# Recognition of a helical surface on UPF0235 protein MAMC_01972 by a nanobody

A surface that mixes charged side chains, hydrophobic patches and exposed backbone poses a chemical problem: a binder must cover the nonpolar parts while replacing the hydrogen bonds that buried polar groups would otherwise make with water. UPF0235 protein MAMC_01972, from Verrucomicrobiota, presented such a site, mostly on helices and adjoining loops.

Target sequence: MKGKETKSTQPSRSHSNRLIVRVVPNARRTEIAGGGDGVVRVRLQAPATEGRANEELIRFLAEVFGTRRSRVVLVRGEKAREKCLEIREWQGNGESAEGYAVRWAERAAALRGGSR

Starting nanobody sequence: QVQLVESGGGLVQAGGSLRLSCAASGFTVSDYTMAWFRRAPGKEREFVAAISGTLGTTYYTDSVKGRFTISRDHAKNTVSLQMNSLRPEDTAVYYCARGRPFKDFTAPEGYGYWGQGTRVTVSA

A model of the two together, with the target as the first chain:
């Protein structure tokens, strides 16, 4: 019995390239502070005013994903602490953008080691 | 046409210093993660250092941390590796590489363009 199998080819999750971020501005350094529960927490070394935090976040996520700023698009939450970003042309090989960002943060933390 | 050309390698005594340079053409170095890898005889390429594109954040493998400094020069479109306190185990061919998006920046597979390498030999 196949049930409604013919509808099981319905669109898979098309938003694996989206990232929900909670930002903390005015931090000493820009870094991922945690994640893995549907929200990536990001500290930003930028003030909370006039889109400064958004500019820093986009620059930082471009670094995280190793891509250009133009591929990092703020979709929702321009004036909110919780934001949704889309990583254009994402090729995660089955890994979500959140999963990748968390893995990246662990590696970056191990390799930075100090002030640089 | 993307090109990466390393220079600055040579023979140096243990404890000495060298500065490697990577001249890039066909792209702007500050738009990409740039890295140095090295390959000792009989071994696979291993990650040495990286500098991220937009923020310029630097990363180092543990064995070189505190001794090597990666930097970039926008005006010359170059990436450099200052190597101080050199040890015989730093002997290798050093490669400059440009990163791919969405890839592990510490793995060779994360890099789509490579220079031909510059040899560093550190004698006792």
């Amino acid at each position: 019995m196949k049930g409604k199998e013919t509808k099981s080819t319905q669109p898979s999750r098309s938003h694996s390239n989206r990232l929900i971020v909670r930002v903390v501005p005015n931090a000493r350094r820009t870094e991922i502070a945690g994640g893995g529960d549907g929200v990536v927490r990001v500290r930003l070394q930028a003030p909370a005013t006039e889109g400064r935090a958004n500019e820093e976040l986009i620059r930082f996520l471009a670094e995280v994903f190793g891509t250009r700023r133009s591929r990092v698009v703020l979709v929702r939450g321009e004036k909110a602490r919780e934001k949704c970003l889309e990583i254009r042309e994402w090729q995660g090989n089955g890994e979500s953008a959140e999963g990748y960002a968390v893995r990246w943060a662990e590696r970056a933390a191990a390799l930075r080691g100090g002030s640089r | 046409q993307v090109q990466l050309v390393e220079s600055g390698g040579g023979l140096v005594q243990a404890g000495g210093s060298l500065r490697l340079s990577c001249a890039a053409s066909g792209f702007t170095v500050s738009d990409y993660t740039m890295a140095w890898f090295r390959r000792a005889p009989g071994k696979e390429r291993e990650f040495v250092a990286a500098i991220s594109g937009t923020l310029g954040t630097t990363y180092y493998t543990d064995s070189v941390k505190g001794r090597f400094t990666i930097s970039r020069d926008h005006a010359k479109n170059t990436v450099s590796l200052q190597m101080n306190s050199l040890r015989p185990e730093d002997t290798a061919v050093y490669y400059c590489a440009r990163g791919r998006p969405f890839k592990d920046f510490t793995a060779p597979e994360g890099y789509g363009y490579w220079g031909q390498g510059t040899r560093v030999t550190v004698s006792a």

All structures were generated by modelling, and all binding effects were predicted from them rather than measured.

At the start, the binder's CDR2 loop gathered around target Glu63, hydrogen-bonding to it through Ser52, Thr57 and Tyr59. In CDR3, Phe102 lay against target Phe65, Ile87 and Trp90, while binder Asp104, Phe105 and Thr106 met the target helix bearing Arg107. Each variant was made from, and compared with, the best design so far, called the parent. Substitutions always refer to the binder.

## 1. p.Thr54Asn

Carrying p.Thr54Asn, the binder formed a predicted interaction that roughly matched the parent's. Thr54 had packed against target Arg59 and hydrogen-bonded to its backbone; asparagine bonded instead to the backbone of target Ala62 and Thr67. One polar arrangement apparently replaced another of similar value, and the parent was kept.

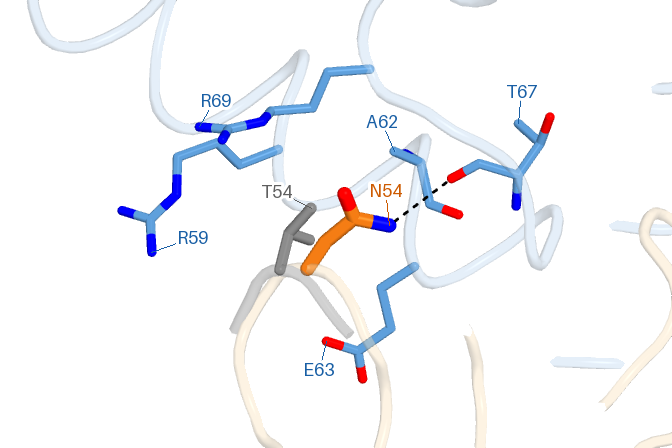
The p.Thr54Asn substitution, old side chain gray and new orange, with target Arg59, Ala62, Glu63 and Thr67 in blue. The close-ups each come from a single predicted structure, whose polar contacts are dashed; the discussion ignores those that don't recur across predictions.

## 2. p.Thr54Arg + p.Tyr59Phe + p.Pro101Gln

Within the binder, p.Thr54Arg + p.Tyr59Phe + p.Pro101Gln left predicted affinity about the same. Lacking a hydroxyl, Phe59 lost the hydrogen bond to target Glu63, but its packing extended to target Trp104. Binder Thr57 also released that glutamate, while Gln101 gained hydrogen bonds to target Thr67 and Arg71. Gains and losses may have cancelled, and nothing was carried forward.

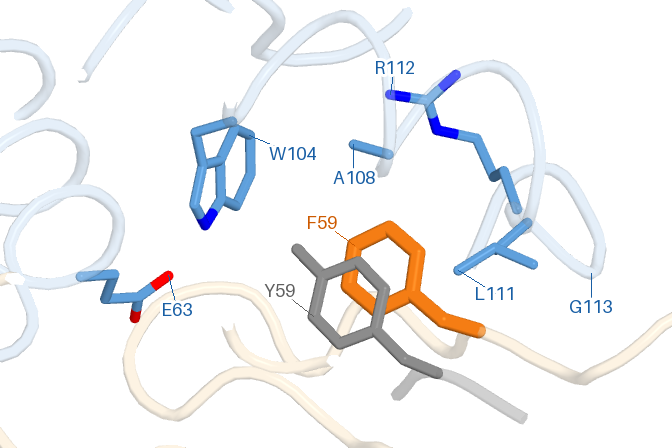
The p.Tyr59Phe substitution among target Glu63, Trp104, Ala108 and Leu111.

## 3. p.Ser52Lys + p.Arg100Leu + p.Asp104Trp

For p.Ser52Lys + p.Arg100Leu + p.Asp104Trp, predicted binding was far lower, and the complex could not be modelled reliably. Binder Arg100 had only grazed the target. Losing the Ser52 hydroxyl at target Glu63, or the Asp104 salt bridge to target Arg107, therefore seemed a likelier cause.

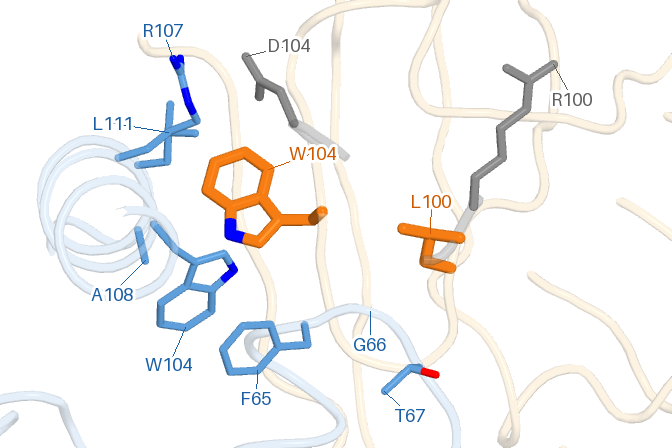
The p.Asp104Trp and p.Arg100Leu substitutions, overlaid on the parent's pose, with target Gly66 and Arg107.

## 4. p.Thr58Trp

With p.Thr58Trp, the modelled interaction was much weaker than the parent's, and no dependable binding geometry emerged. Thr58 had merely brushed target Arg112, so lost contacts did not explain the result. The bulky indole may have been hard to accommodate.

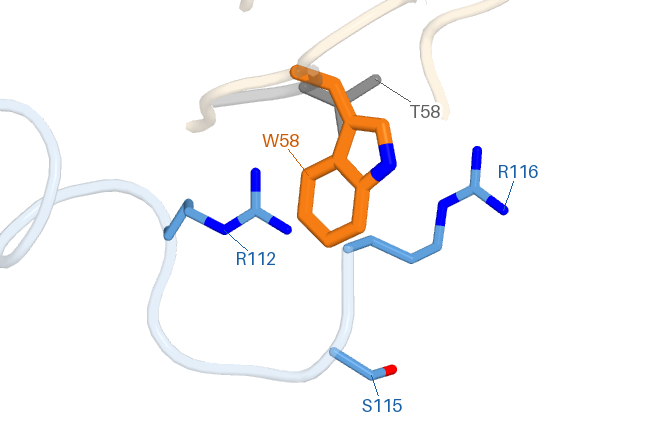
The p.Thr58Trp substitution, overlaid on the parent's pose, near target Arg112, Ser115 and Arg116.

## 5. p.Leu55Pro + p.Thr57Tyr + p.Pro101Lys

The combination p.Leu55Pro + p.Thr57Tyr + p.Pro101Lys sharply decreased predicted affinity and left the binder's placement uncertain. Leu55 had covered target Phe60, Thr57 had hydrogen-bonded to target Glu63, and Pro101 had rested on target Thr67. Because proline restricts the backbone, adding one to CDR2 and removing one from CDR3 could have disturbed both loops.

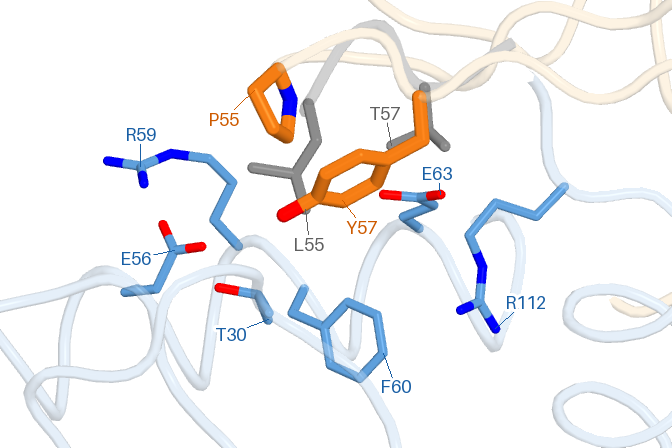
The p.Thr57Tyr and p.Leu55Pro substitutions with target Phe60, Glu63 and Arg112.

## 6. p.Ser52Arg + p.Thr54Arg + p.Phe102Thr

For p.Ser52Arg + p.Thr54Arg + p.Phe102Thr, computed binding was much lower, with no trustworthy structure. Arg54 had been tolerated in variant 2, which pointed toward the other substitutions. Arg52 may have crowded target Glu63 despite its complementary charge, and threonine was probably too small to replace the Phe102 ring.

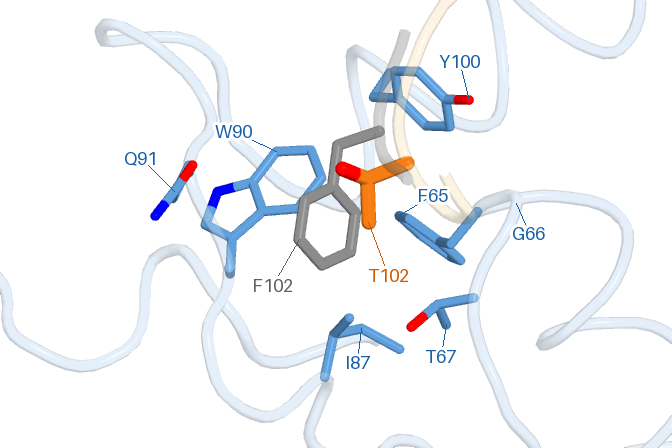
The p.Phe102Thr substitution, overlaid on the parent's pose, with target Phe65, Ile87 and Trp90.

## 7. p.Ser52Lys + p.Thr54Gln + p.Pro101Trp

Carrying p.Ser52Lys + p.Thr54Gln + p.Pro101Trp, the binder was predicted to interact far more weakly than the parent. Compact residues touching target Glu63, Arg59 and Thr67 all became larger. Crowding was plausible, but the modelled complex was too uncertain to locate it.

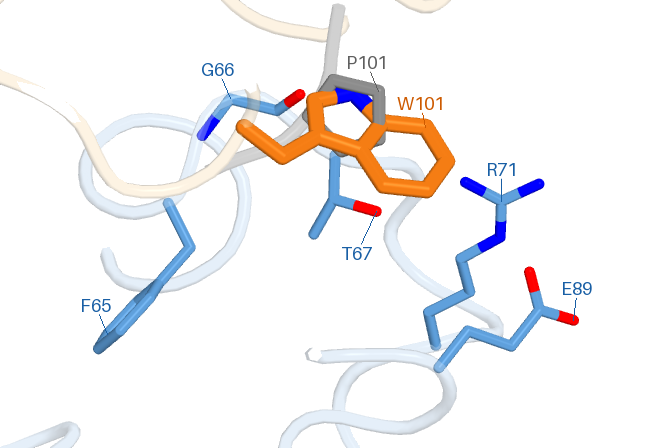
The p.Pro101Trp substitution near target Gly66, Thr67 and Arg71.

## 8. p.Phe102Tyr

Within the binder, p.Phe102Tyr greatly decreased predicted affinity and gave no convincing pose. Phe102 had nestled among target Phe65, Thr67, Ile87, Glu89 and Trp90, with a backbone hydrogen bond to the first of these. The cost of a single added hydroxyl suggested a snug pocket lacking either room or a polar partner for it.

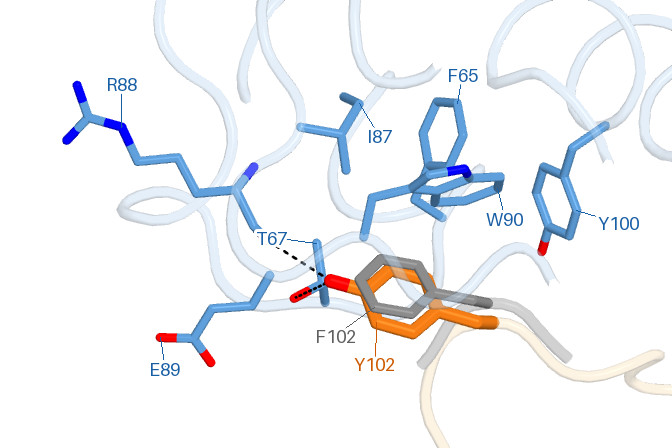
The p.Phe102Tyr substitution among target Phe65, Ile87, Glu89 and Trp90.

## 9. p.Thr57Ser + p.Gly99Arg + p.Lys103Leu

For p.Thr57Ser + p.Gly99Arg + p.Lys103Leu, predicted binding was far higher, and this variant became the parent. Where Gly99 had made no lasting contact, Arg99 hydrogen-bonded to the backbone of target Glu63 and Val64 and to target Tyr100, and lay against target Gly66. A guanidinium group carries several donors, well suited to carbonyls exposed near the end of a helix.

Ser57 gave up the threonine's contacts, while binder Gly53 and Thr54 gained hydrogen bonds to target Glu63. Leu103, like the lysine, scarcely reached target Tyr100. Arg99 seemed the main contributor, although this variant did not isolate it.

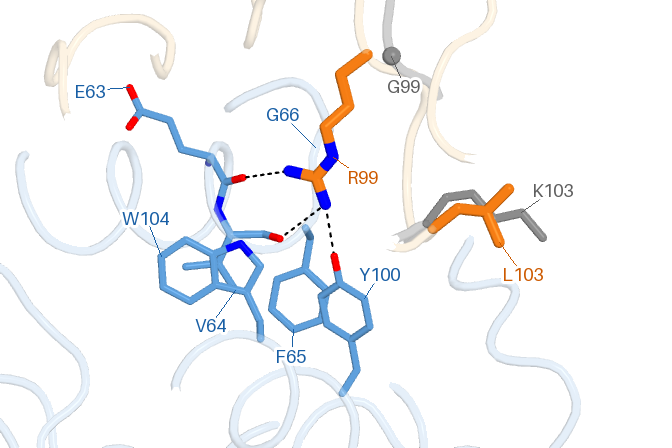
The p.Gly99Arg and p.Lys103Leu substitutions with target Glu63, Val64, Gly66 and Tyr100.

## 10. p.Leu55Lys + p.Phe102Thr + p.Leu103Trp

With p.Leu55Lys + p.Phe102Thr + p.Leu103Trp, the modelled interaction was weaker than the new parent's. Lys55 exchanged packing against target Phe60 for a salt bridge to target Glu56, close to the like charge of target Arg59. Thr102 lost the ring's pocket contacts, whereas Trp103 spread across target Tyr100, Arg103, Trp104 and Arg107. The new contacts apparently fell short of repaying the old.

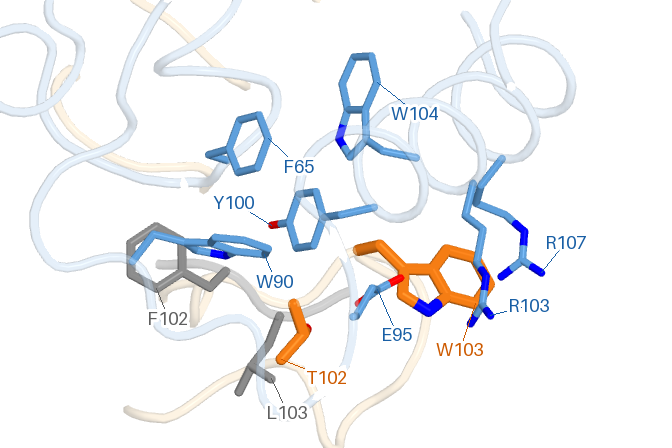
The p.Phe102Thr and p.Leu103Trp substitutions with target Phe65, Trp90, Tyr100 and Trp104.

## 11. p.Arg99Thr + p.Phe102Met + p.Phe105Leu

Together, p.Arg99Thr + p.Phe102Met + p.Phe105Leu steeply decreased predicted affinity, leaving the binding mode unresolved. Threonine was probably too short to reproduce the arginine's hydrogen bonds. The other substitutions removed flat rings from the pocket and from the patch formed by target Trp104, Arg107 and Leu111.

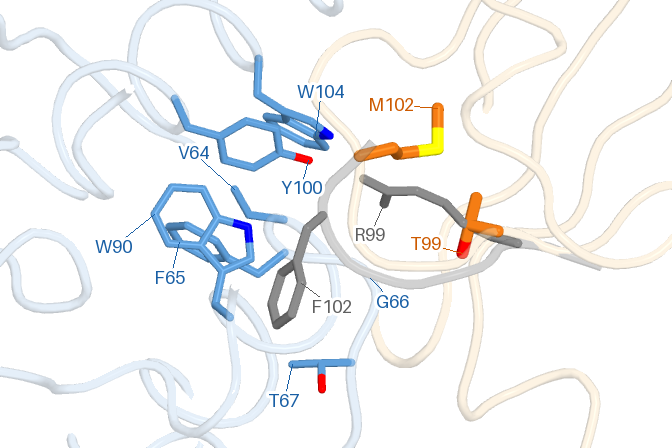
The p.Phe102Met and p.Arg99Thr substitutions with target Val64, Phe65, Trp90 and Tyr100.

## 12. p.Ser52His + p.Tyr59Val + p.Asp104Glu

For p.Ser52His + p.Tyr59Val + p.Asp104Glu, expected binding was far lower, and new contacts could not be assigned with confidence. Glu104 preserved the charge that had paired with target Arg107, though on a longer arm. Histidine added bulk beside target Glu63, and valine probably could not span target Ala108, Leu111 and Arg112 as tyrosine had.

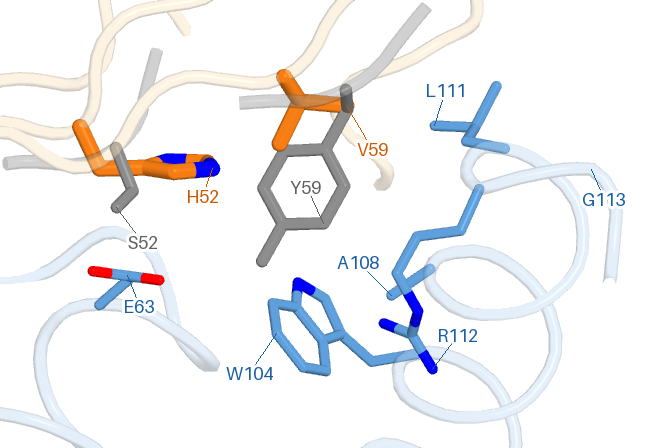
The p.Tyr59Val and p.Ser52His substitutions with target Glu63, Ala108, Leu111 and Arg112.

## 13. p.Ser52Phe + p.Arg99Ile + p.Phe102Pro

Carrying p.Ser52Phe + p.Arg99Ile + p.Phe102Pro, the binder had a much weaker predicted interaction and no well-defined placement. The new side chains at 52 and 99 could not hydrogen-bond, and proline lacked both the aromatic ring and a backbone NH to offer target Phe65. Any of these losses might have contributed.

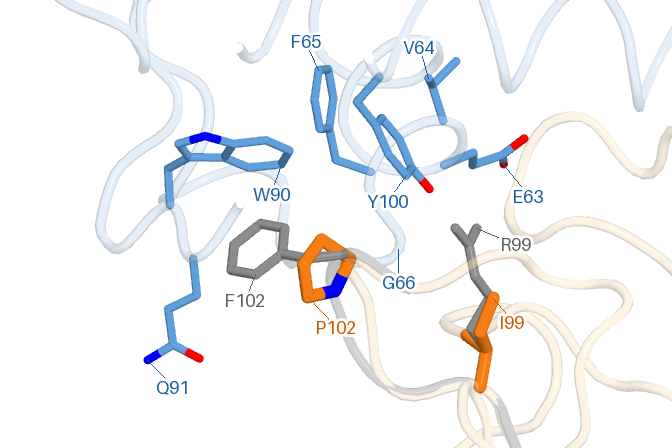
The p.Phe102Pro and p.Arg99Ile substitutions, overlaid on the parent's pose, with target Glu63, Phe65 and Trp90.

## 14. p.Thr54Tyr + p.Arg99Gly + p.Leu103Lys

Within the binder, p.Thr54Tyr + p.Arg99Gly + p.Leu103Lys greatly decreased computed affinity. Returning to glycine erased the Arg99 network, although the Lys103 backbone hydrogen-bonded to target Tyr100. Tyr54 lost the threonine's bonds to target Glu63 and only skimmed the surface. The result fitted an important role for Arg99 without proving it.

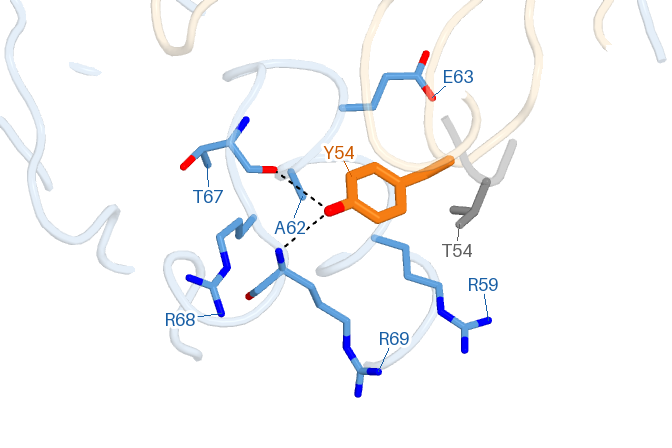
The p.Thr54Tyr substitution near target Arg59, Glu63 and Arg69.

## 15. p.Phe102Thr

For p.Phe102Thr alone, predicted binding was far lower, with no credible model of the complex. A small polar side chain presumably left target Phe65, Ile87 and Trp90 uncovered. The milder decline of variant 10 suggested that Trp103 or Lys55 had partly compensated there.

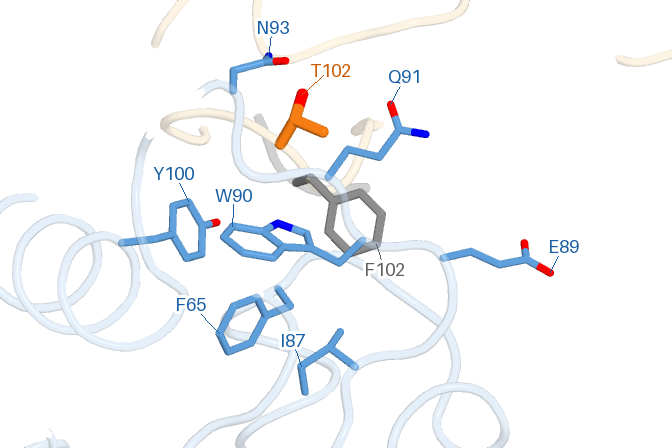
The p.Phe102Thr substitution among target Phe65, Ile87, Trp90 and Gln91.

## 16. p.Phe102Ser + p.Leu103Ile + p.Thr106Asp

With p.Phe102Ser + p.Leu103Ile + p.Thr106Asp, the modelled interaction was far weaker than the parent's. Ser102 hydrogen-bonded to target Trp90, Asp106 formed a salt bridge with target Arg107, and Ile103 stayed peripheral. These polar gains apparently could not offset the lost aromatic packing and the loss of bonds from binder Gly53 and Thr54 to target Glu63.

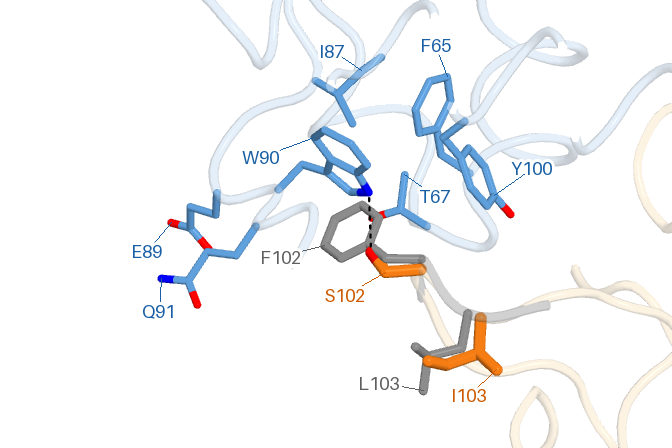
The p.Phe102Ser and p.Leu103Ile substitutions with target Phe65, Trp90 and Tyr100.

## 17. p.Arg99Tyr

By itself, p.Arg99Tyr sharply decreased predicted affinity. Tyrosine still touched target Gly66 and hydrogen-bonded to target Tyr100, but the bonds to the backbone of target Glu63 and Val64 disappeared. Binder Gly53 and Thr54 also let go of the glutamate. Arginine's value therefore seemed to lie in engaging the target backbone, perhaps also helping to seat CDR2.

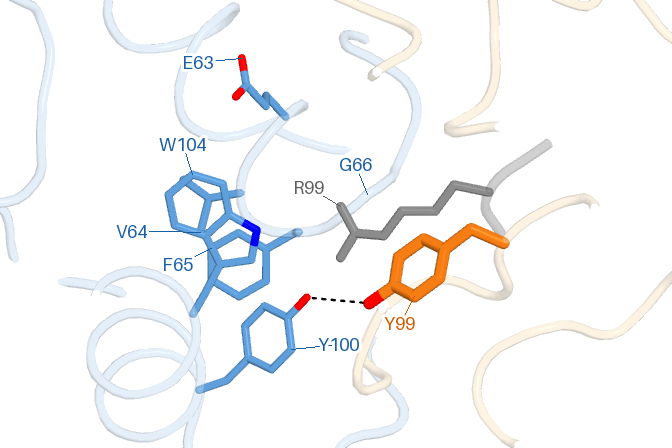
The p.Arg99Tyr substitution with target Glu63, Val64, Gly66 and Tyr100.

## 18. p.Ser52His + p.Thr58Glu + p.Phe105Gln

For p.Ser52His + p.Thr58Glu + p.Phe105Gln, computed binding was much lower. His52 touched target Glu63 without the serine's hydrogen bond, and Gln105 hardly reached target Trp104, abandoning the ring's broader packing. Glu58 kept the backbone bond to target Gly113, making the other two substitutions the likelier causes.

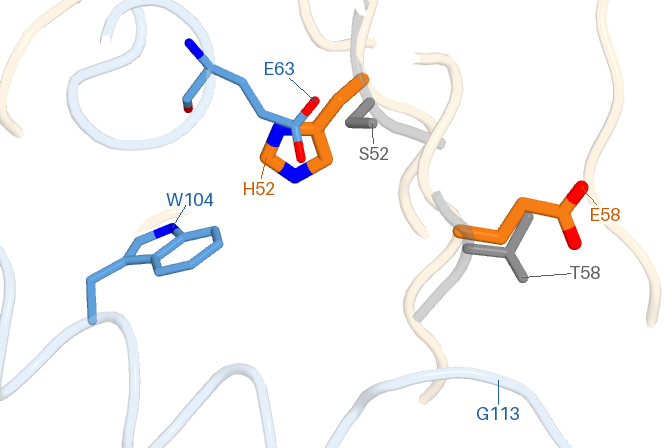
The p.Thr58Glu and p.Ser52His substitutions with target Glu63, Trp104 and Gly113.

## 19. p.Thr54Tyr

Carrying p.Thr54Tyr alone, the binder formed a stronger predicted interaction than the parent, and the substitution was kept. Tyr54 surrendered the threonine's side-chain hydrogen bond to target Glu63 but retained the backbone one, and packed along target Glu56, Arg59, Phe60 and Glu63. Elsewhere, binder Leu55 reached target Thr30 and binder Asp104 paired with target Arg103, although binder Phe105 left target Leu111.

Broader coverage of the helix probably outweighed the losses. The same tyrosine had made only glancing contact in variant 14, suggesting that its benefit depended on the CDR3 containing Arg99 and Leu103.

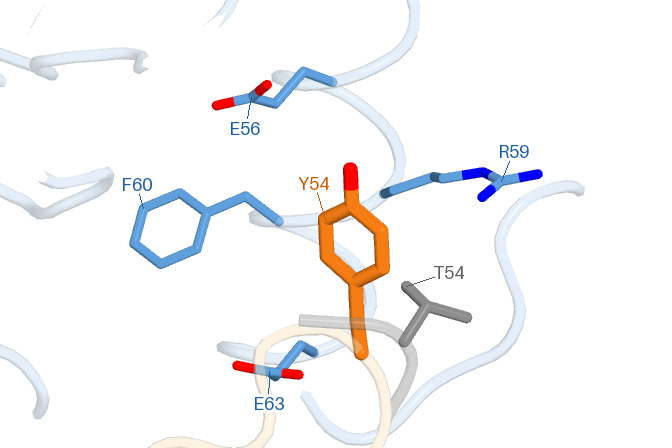
The p.Thr54Tyr substitution with target Glu56, Arg59, Phe60 and Glu63.

## What the target asked of a binder

Variant 19 was the best design overall, with a confidently modelled interface and predicted binding far stronger than at the start. It carried p.Thr54Tyr + p.Thr57Ser + p.Gly99Arg + p.Lys103Leu.

Final sequence: QVQLVESGGGLVQAGGSLRLSCAASGFTVSDYTMAWFRRAPGKEREFVAAISGYLGSTYYTDSVKGRFTISRDHAKNTVSLQMNSLRPEDTAVYYCARRRPFLDFTAPEGYGYWGQGTRVTVSA

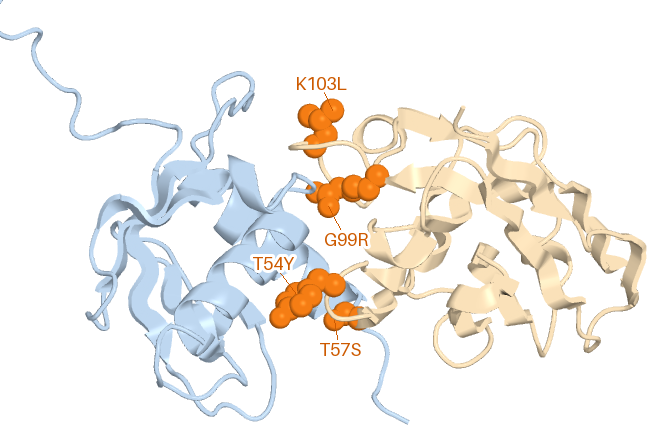
The final complex, with the target pale blue, the binder pale orange and the side chains that differ from the start as orange spheres.

The predictions most clearly favored three binder residues: phenylalanine at 102 for the pocket beside target Phe65 and Trp90, arginine at 99 for the backbone of target Glu63 and Val64, and, in that setting, tyrosine at 54 to cover the helix.

With less certainty, because the evidence came from combined substitutions, they favored a small hydrogen-bond donor at binder position 52 for target Glu63, a hydrophobic residue at 55 for target Phe60, aromatic rings at 59 and 105 along the target's Trp104 to Leu111 stretch, and aspartate at 104 for target Arg103 and Arg107.

They disfavored every replacement tried for binder Phe102 or Arg99, tryptophan at 58, and every combination that enlarged Ser52. Added salt bridges did not rescue predicted binding in variants that had given up the aromatic ring at 102.